# Fitting a minibinder to a Dactylosporangium WGR domain-containing protein

The target is a WGR domain-containing protein from Dactylosporangium, possibly just one domain of it. The site comprises a helix running through Glu73 to Glu81, a strand from His98 to Leu100, and nearby loops, chiefly Tyr53 to Glu60 and Asn84 to Leu97.

Target sequence: MTAQALGRLKDALVLVQGDVFASGLSFRLAVRSVGSFRGRPVYRVILEDGRFYGGQGALEGETEEDALAEVAEGVQDLFAEVLNIAWPDCAVHNRGLHMLCPAGSSPAWWCYFGEGHLVAPVGELSALNPS

Starting binder: GARYFIFEFLNRLYVVRLSPSYRRALRSAFEAVSRVLEEHSDLSPEDLRELRELRRELRDQLRDFIKNRLESFDFRLFEVAAQ

This is the structural model for those sequences.
């Protein structure tokens, strides 16, 4: 893990933490080293109180887009497995949002209800749902 | 290969979808895919992409299960299985 990759992961967490707050949740998150694989530290998304889900994939952060997708997925896994929370929801359809990151595009939240629609780029839920 | 194992495991998941064993099976499949991605970094770019897409689908299925369980007796669980 390079210092630059860790920096990308921490920057991504700032954006995803914003989406968590925009969803009406107050859980605070961190990116920390938790365990090791082949003698190297493994980084994961954790709750501020130290709880984490050990079954999620290790964070790598090879690009800004990768870091953002990995952190967003890590928070989804953490919320599902540790907190039993399905996050995030589409405010319009009250359905779960799905994170997509097509090649050459930034990660975004999509609602699949009906014909489907883009809701917001990851990190931008507060900008589109000011209620 | 690893893809066939995961695919056959997922087919069994669709059969037991409405039970607590379904959530445990989704978690096991998710963790198996994650281990393959971490341990076999020499996979072809196509295989890596397919495994990452599969892991995303498993995550989405788990989240939909949690949502439907919290929404008490939601027929939409069957609609997700039909896709």
């Amino acid at each position: 893990m390079t210092a630059q990759a860790l920096g990308r992961l921490k920057d991504a967490l700032v954006l995803v933490q914003g989406d968590v707050f925009a969803s009406g949740l107050s859980f605070r998150l961190a990116v920390r080293s938790v365990g090791s694989f082949r003698g190297r530290p493994v980084y994961r998304v954790i709750l501020e109180d130290g709880r984490f889900y050990g079954g999620q994939g290790a964070l790598e952060g090879e690009t800004e887009e990768d870091a953002l997708a990995e952190v967003a997925e890590g928070v989804q896994d953490l919320f599902a497995e540790v907190l039993n929370i399905a996050w995030p929801d589409c405010a319009v359809h009250n359905r779960g949002l799905h994170m997509l990151c097509p090649a050459g595009s930034s990660p975004a939240w999509w609602c699949y209800f009906g014909e489907g629609h883009l809701v917001a780029p990851v990190g931008e839920l507060s900008a589109l749902n000011p209620s | 290969g690893a893809r066939y194992f995961i695919f056959e495991f997922l087919n069994r998941l669709y059969v037991v979808r409405l039970s607590p064993s379904y959530r445990r099976a989704l978690r096991s499949a998710f963790e198996a895919v994650s281990r393959v991605l971490e341990e076999h970094s020499d996979l072809s770019p196509e295989d890596l992409r397919e495994l990452r897409e599969l892991r995303r689908e498993l995550r989405d299925q788990l989240r939909d299960f949690i949502k439907n369980r919290l929404e008490s007796f939601d027929f939409r669980l069957f609609e997700v299985a039909a896709q």

All structures and outcomes here are model predictions, untested by experiment. Each round mutates the best binder so far, called the reference. The 83-residue starting design has no well-defined position on the target, so its contacts are unknown.

## The binder's two helices

Round 1 makes R59Y and R63F, exchanging two helix 2 arginines for aromatics. The variant's predicted affinity comes out behind the reference. It too fails to settle on the target, leaving no contacts to interpret.

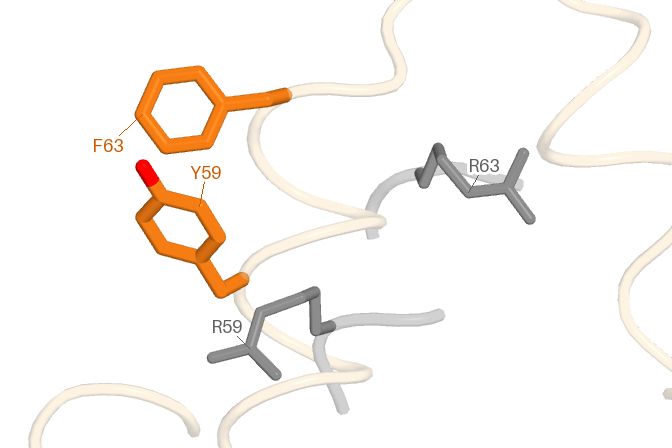
R59Y and R63F on superposed binders, with no target residue near enough to draw; close-ups show old side chains in gray, new ones in orange and target residues in blue. Dashes in these pictures mark polar contacts in a single prediction; the text follows the consensus of the predictions, so the two can differ.

Round 2 pairs R23K in helix 1 with R63A in helix 2, again without known contacts. As a result, predicted affinity is lost. The binder's placement remains uncertain, and so does the cause.

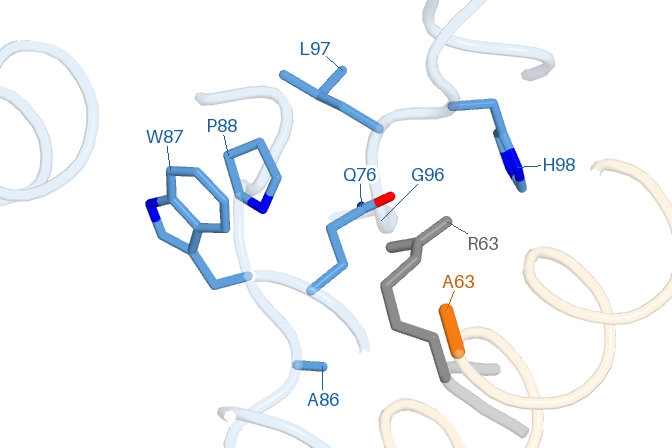
R63A with target Gln76, Ala86, Trp87 and His98.

Round 3 reverses a charge on each helix of the unplaced binder, with E31R and R56E. It would seem that these leave predicted affinity lower. No reliable interface emerges to explain why.

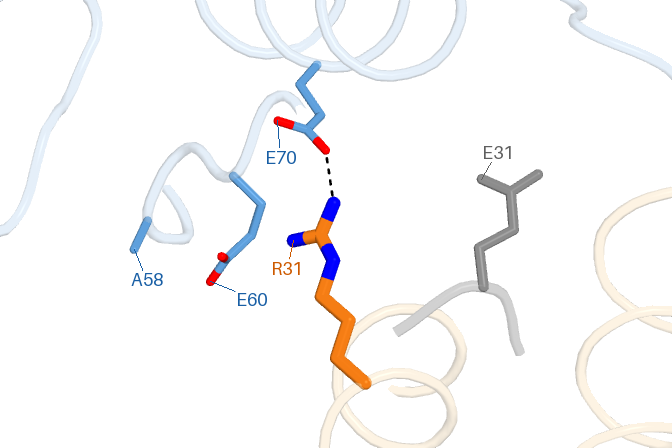
E31R on superposed binders, with target Ala58, Glu60 and Glu70.

Round 4 combines S34T in helix 1 with R63F, neither old residue having an assignable partner. With this pair, predicted binding comes out far stronger, and the variant becomes the reference. The binder now has a defined position: its Phe63 lies against target Gln76, Ala80, Ala86, Trp87 and Gly96, while its Thr34 grazes the target's Gly55 to Gly57 loop. A ring plausibly suits that largely nonpolar patch better than a charged arginine. Yet R63F did not suffice alongside R59Y, so Thr34, the retained Arg59, or both probably matter too.

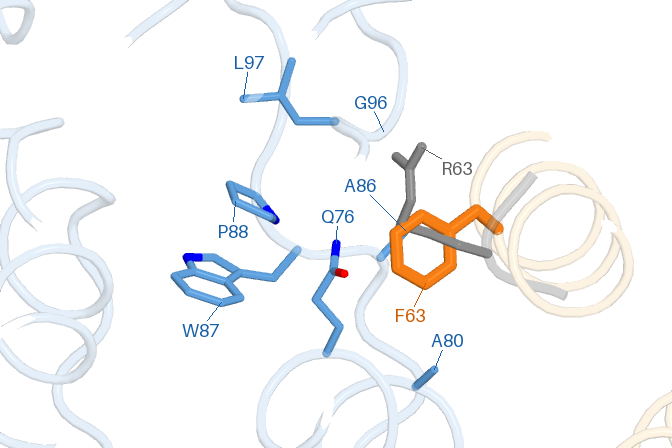
R63F with target Gln76, Ala80, Ala86, Trp87 and Gly96.

## The polar rim

Round 5 makes E38Q and K67R. Binder Glu38 hydrogen-bonds to the backbone of target Ala58; binder Lys67 rests on target Ala86, pairs with Asp89 and hydrogen-bonds to Asn94. Predicted affinity comes out behind the reference. Arg67 keeps the packing and salt bridge, but both hydrogen bonds disappear, with Gln38 only brushing the target. Binder Arg59 gains packing on target Asp77, while binder Ile66 loses target Asn84. The missing hydrogen bonds are a reasonable explanation.

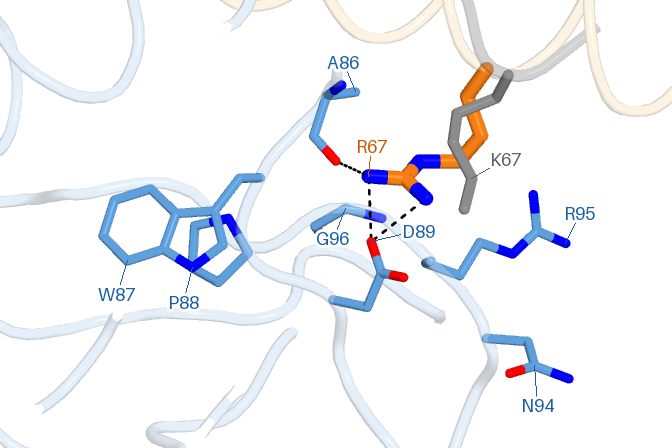
K67R with target Ala86, Asp89, Asn94 and Arg95.

Round 6 introduces R27Y and L62V. Binder Arg27 forms a salt bridge with target Glu81, and binder Leu62 sits against target Ala80 and Glu81. A great deal of predicted affinity is lost, along with any defined placement. Tyrosine cannot supply the positive charge, and valine is shorter and less suited to a helix, so either could undermine the hold around Glu81.

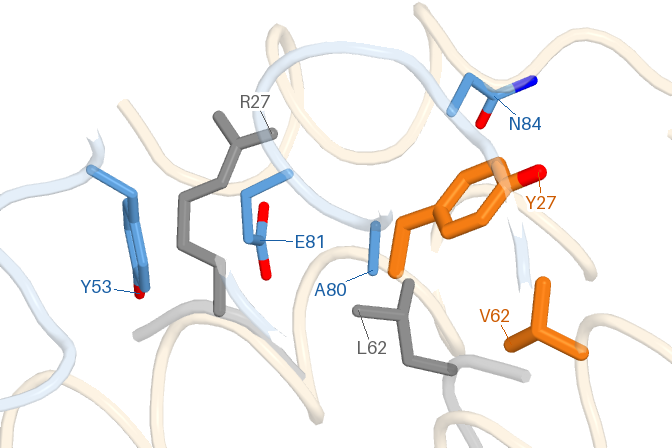
R27Y and L62V on superposed binders, with target Tyr53, Ala80, Glu81 and Asn84.

Round 7 brings E31T and K67M. Binder Glu31 hydrogen-bonds to target Tyr53 and lies against it and Gly55; Lys67 has the contacts just described. These mutations appear to leave predicted affinity much lower, with no settled complex. Threonine may be too short to reach the tyrosine, and methionine cannot form a salt bridge, though their effects cannot be separated.

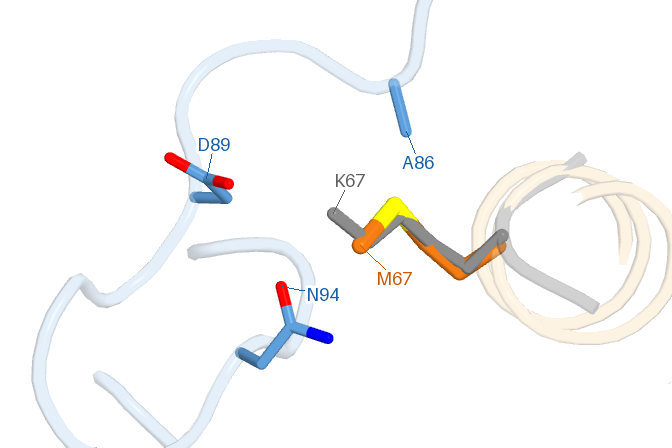
K67M with target Ala86, Asp89 and Asn94.

Round 8 changes two binder residues without persistent target contacts, through R55Q in helix 2 and L70T in the following loop. Predicted binding comes out far weaker than for the reference, and the placement becomes uncertain. Contacts do not explain this; the binder's own fold or charge may be involved.

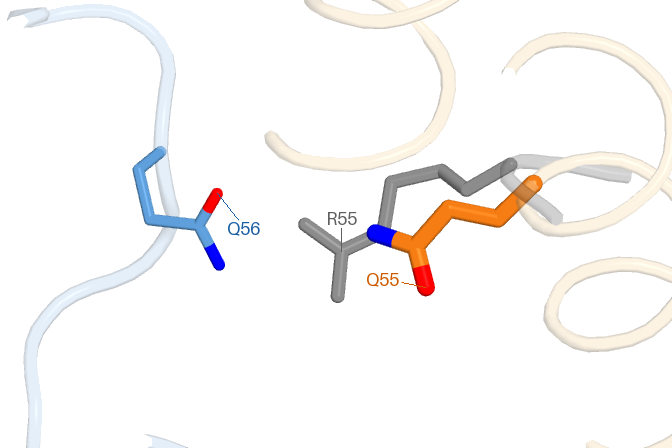
R55Q with target Gln56.

## Along the target's acidic helix and neighboring strand

Round 9 makes R23L, E39D and R56Y. Binder Arg23 hydrogen-bonds to target Asn84 and the Ala80 backbone, binder Arg56 leans on target Leu100, and binder Glu39 has no regular partner. Predicted affinity falls far behind the reference, and the binder loses its defined position. Leucine cannot replace the arginine's side-chain hydrogen bonds, one possible cause among three changes.

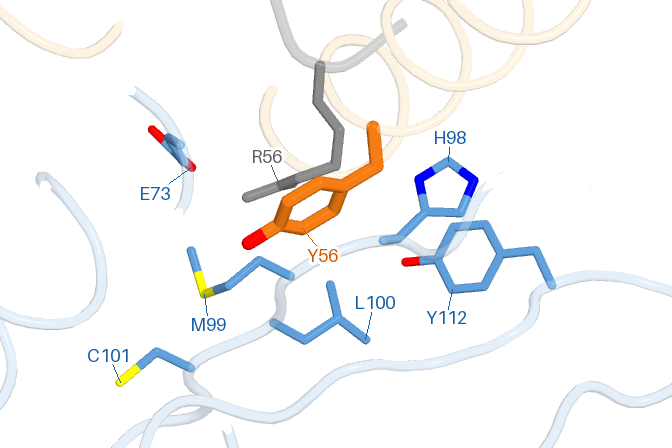
R56Y with target Glu73, His98, Met99, Leu100 and Tyr112.

Round 10 combines R23L, removing those same hydrogen bonds, with R59Y. Binder Arg59 lies along target Glu73 and Gln76 and forms salt bridges with Glu73 and Asp77. As a result, much predicted affinity is lost, and no clear complex forms. Each mutation has now appeared in two losing variants, consistent with this acidic helix preferring positively charged hydrogen-bond donors, although neither has been tried alone.

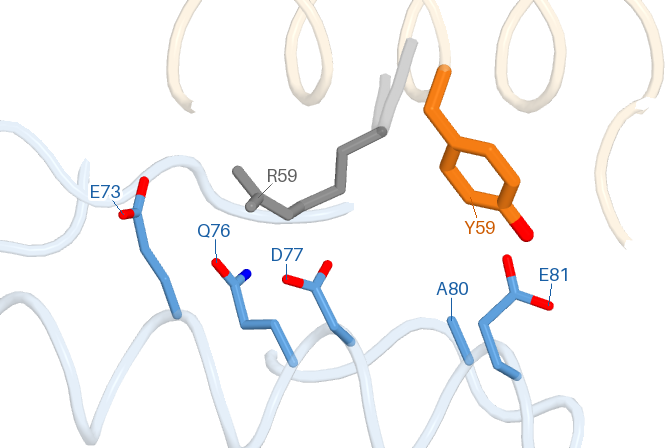
R59Y on superposed binders, with target Glu73, Gln76, Asp77 and Glu81.

Round 11 makes L62M and F65Y in helix 2. Leu62 contacts target Ala80 and Glu81, whereas Phe65 has no lasting partner. The pair would seem to leave predicted affinity higher, and both mutations enter the reference. Met62 touches the same residues only lightly and Tyr65 stays clear, so the contacts do not account for the gain. Methionine may simply suit the helix better than valine did.

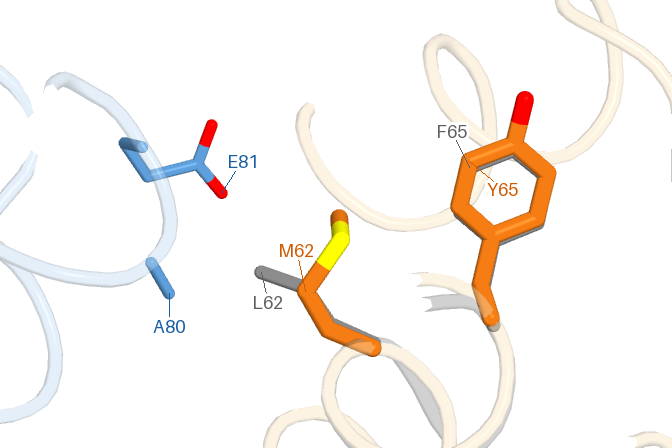
L62M and F65Y with target Ala80 and Glu81.

Round 12 introduces R55Y and D60Q. Binder Arg55 now brushes target Glu73, and binder Asp60 rests against target His98 and hydrogen-bonds to it. Predicted binding comes out far weaker than for the reference, without a stable placement. Tyrosine removes a positive charge near an acid, while the longer glutamine may crowd the histidine.

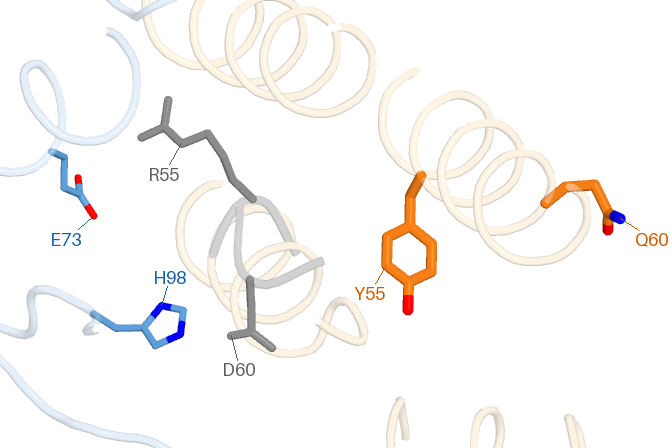
D60Q and R55Y on superposed binders, with target Glu73 and His98.

Round 13 tries the conservative pair D60E and R69K. Asp60 engages target His98, while binder Arg69 hydrogen-bonds to the backbone of target Asn94, close to the similarly charged Arg95. Predicted affinity comes out far behind, and the complex is no longer well defined. Both charges are preserved, which points toward geometry: extra length at binder position 60, or the loss of arginine's reach at 69.

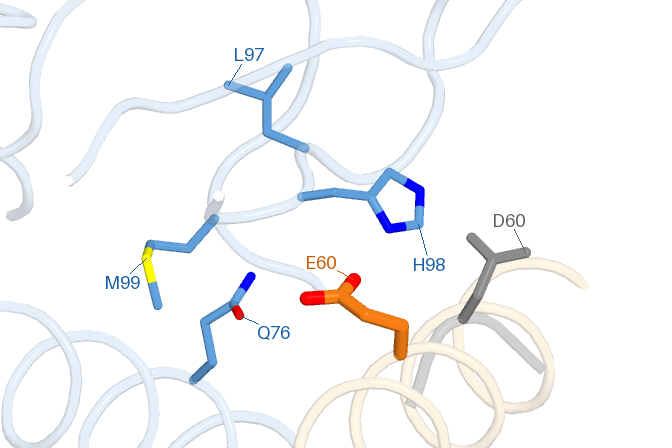
D60E with target Gln76, Leu97, His98 and Met99.

## The central patch and flanking loops

Round 14 makes F63I and K67I. Phe63 covers target Gln76, Ala86 and Gly96; Lys67 bonds to target Asp89 and Asn94 and also lies against Ala86 and Arg95. Predicted affinity is neither appreciably gained nor lost, so the reference stays. Ile63 only skims its patch, and Ile67 keeps packing on Ala86 and Arg95 without polar bonds. New packing of binder Phe30 on target Tyr53, and binder Arg59 on target Asp77, may compensate. The Lys67 salt bridge thus appears dispensable here, which cautions against blaming round 7 on its loss.

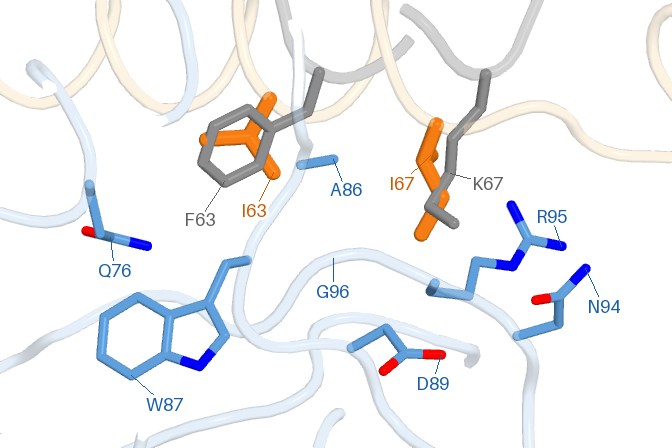
F63I and K67I with target Gln76, Ala86, Asp89, Asn94 and Gly96.

Round 15 makes F30V and T34Y in helix 1. Phe30 rests on target Asp77, and Thr34 grazes target Gly55, Gln56 and Gly57. These changes appear to leave predicted affinity much lower, with the binder unplaced. Valine may leave a gap, or tyrosine may be too bulky beside the loop.

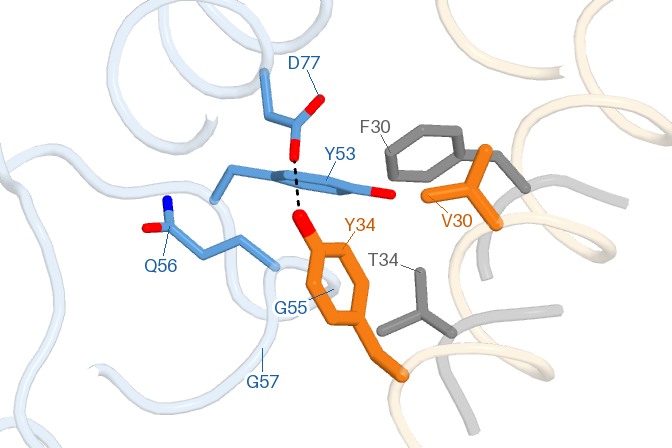
T34Y and F30V with target Tyr53, Gly55, Gln56, Gly57 and Asp77.

Round 16 shortens two acidic side chains with E38D and D60G. The originals hydrogen-bond to the target's Ala58 backbone and to His98, respectively. Predicted binding comes out stronger, and this variant becomes the reference. Asp38 preserves the backbone bond that glutamine lost, Gly60 only brushes His98, and binder Arg55 gains a salt bridge with target Glu73. Since both longer residues at binder position 60 appeared in losing variants, room there may matter more than the hydrogen bond, though either mutation could carry the gain.

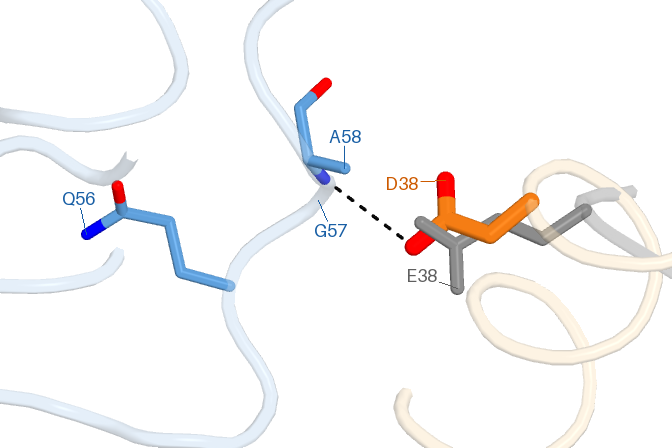
E38D with target Gln56, Gly57 and Ala58.

Round 17 makes L13T in the binder's second strand, Q61K in helix 2 and F78P in a loop, all without steady contact to the target. Predicted affinity comes out ahead, and all three join the reference. The new residues also stay off the interface, but binder Arg56 gains packing on target His98. Any benefit is presumably indirect.

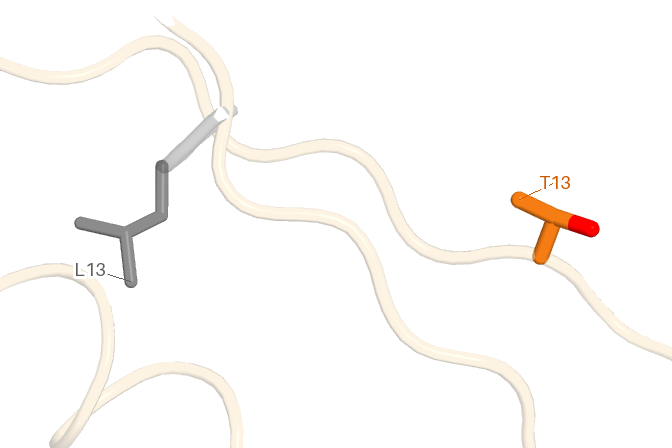
L13T on superposed binders, with no target residue near enough to draw.

Round 18 pairs S41P with K67N. Binder Ser41, in the loop between the helices, hydrogen-bonds to target Glu60, and Lys67 retains its packing and its bonds to target Asp89 and Asn94. As a result, a large amount of predicted affinity is lost. Pro41 merely brushes Glu60, and Asn67 only skims target Ala86 and Gly96. Binder Arg56 loses its packing on His98, though binder Thr34 gains a hydrogen bond to the target's Gly55 backbone. Unlike isoleucine, asparagine gives up firm packing as well as the polar bonds, which may contribute alongside the lost serine hydroxyl.

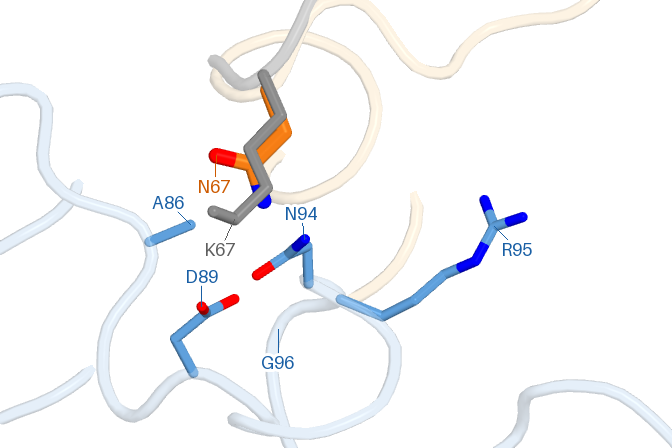
K67N with target Ala86, Asp89, Asn94, Arg95 and Gly96.

## The assembled interface

The best design is the round 17 reference, carrying L13T, S34T, E38D, D60G, Q61K, L62M, R63F, F65Y and F78P. It is predicted to bind far better than the starting design, through a well-defined interface.

Final binder: GARYFIFEFLNRTYVVRLSPSYRRALRSAFEAVTRVLDEHSDLSPEDLRELRELRRELRGKMFDYIKNRLESFDFRLPEVAAQ

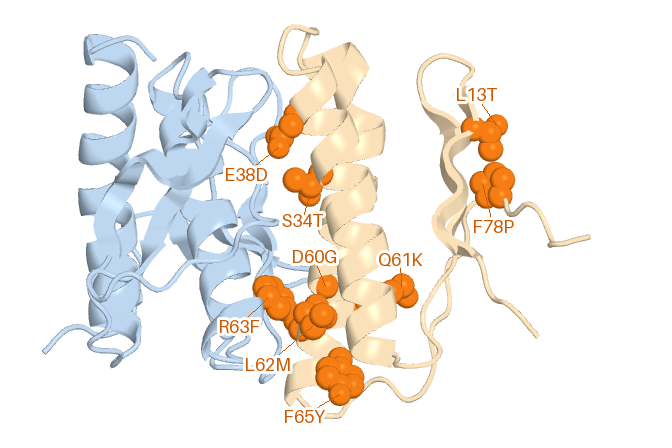
The whole final complex, with the target in pale blue, the binder in pale orange and side chains that differ from the start as orange spheres.

The predictions favor a hydrophobic center, with binder Phe63 over target Gln76, Ala86 and Gly96, and binder Ile66 against target Ala80 and Asn84 to Ala86. Binder Phe30 adds packing on target Asp77. Around these, they favor binder arginines: 27 for target Glu81, 55 for Glu73, 59 for Glu73 and Asp77, 23 for Ala80 and Asn84, 56 for the His98 to Leu100 strand and Tyr112, and 69 for the Asn94 backbone.

At the edges, binder Glu31, Asp38 and Ser41 supply hydrogen bonds to target Tyr53, Ala58 and Glu60, respectively. Binder Lys67 both packs and pairs with target Asp89, although isoleucine there is tolerated alongside Ile63.

The predictions argue against replacing those arginines with uncharged residues, putting bulk at binder position 34, lengthening the side chain at 60, or giving up packing at 67. Because every round changes several residues together, each of these preferences remains an inference.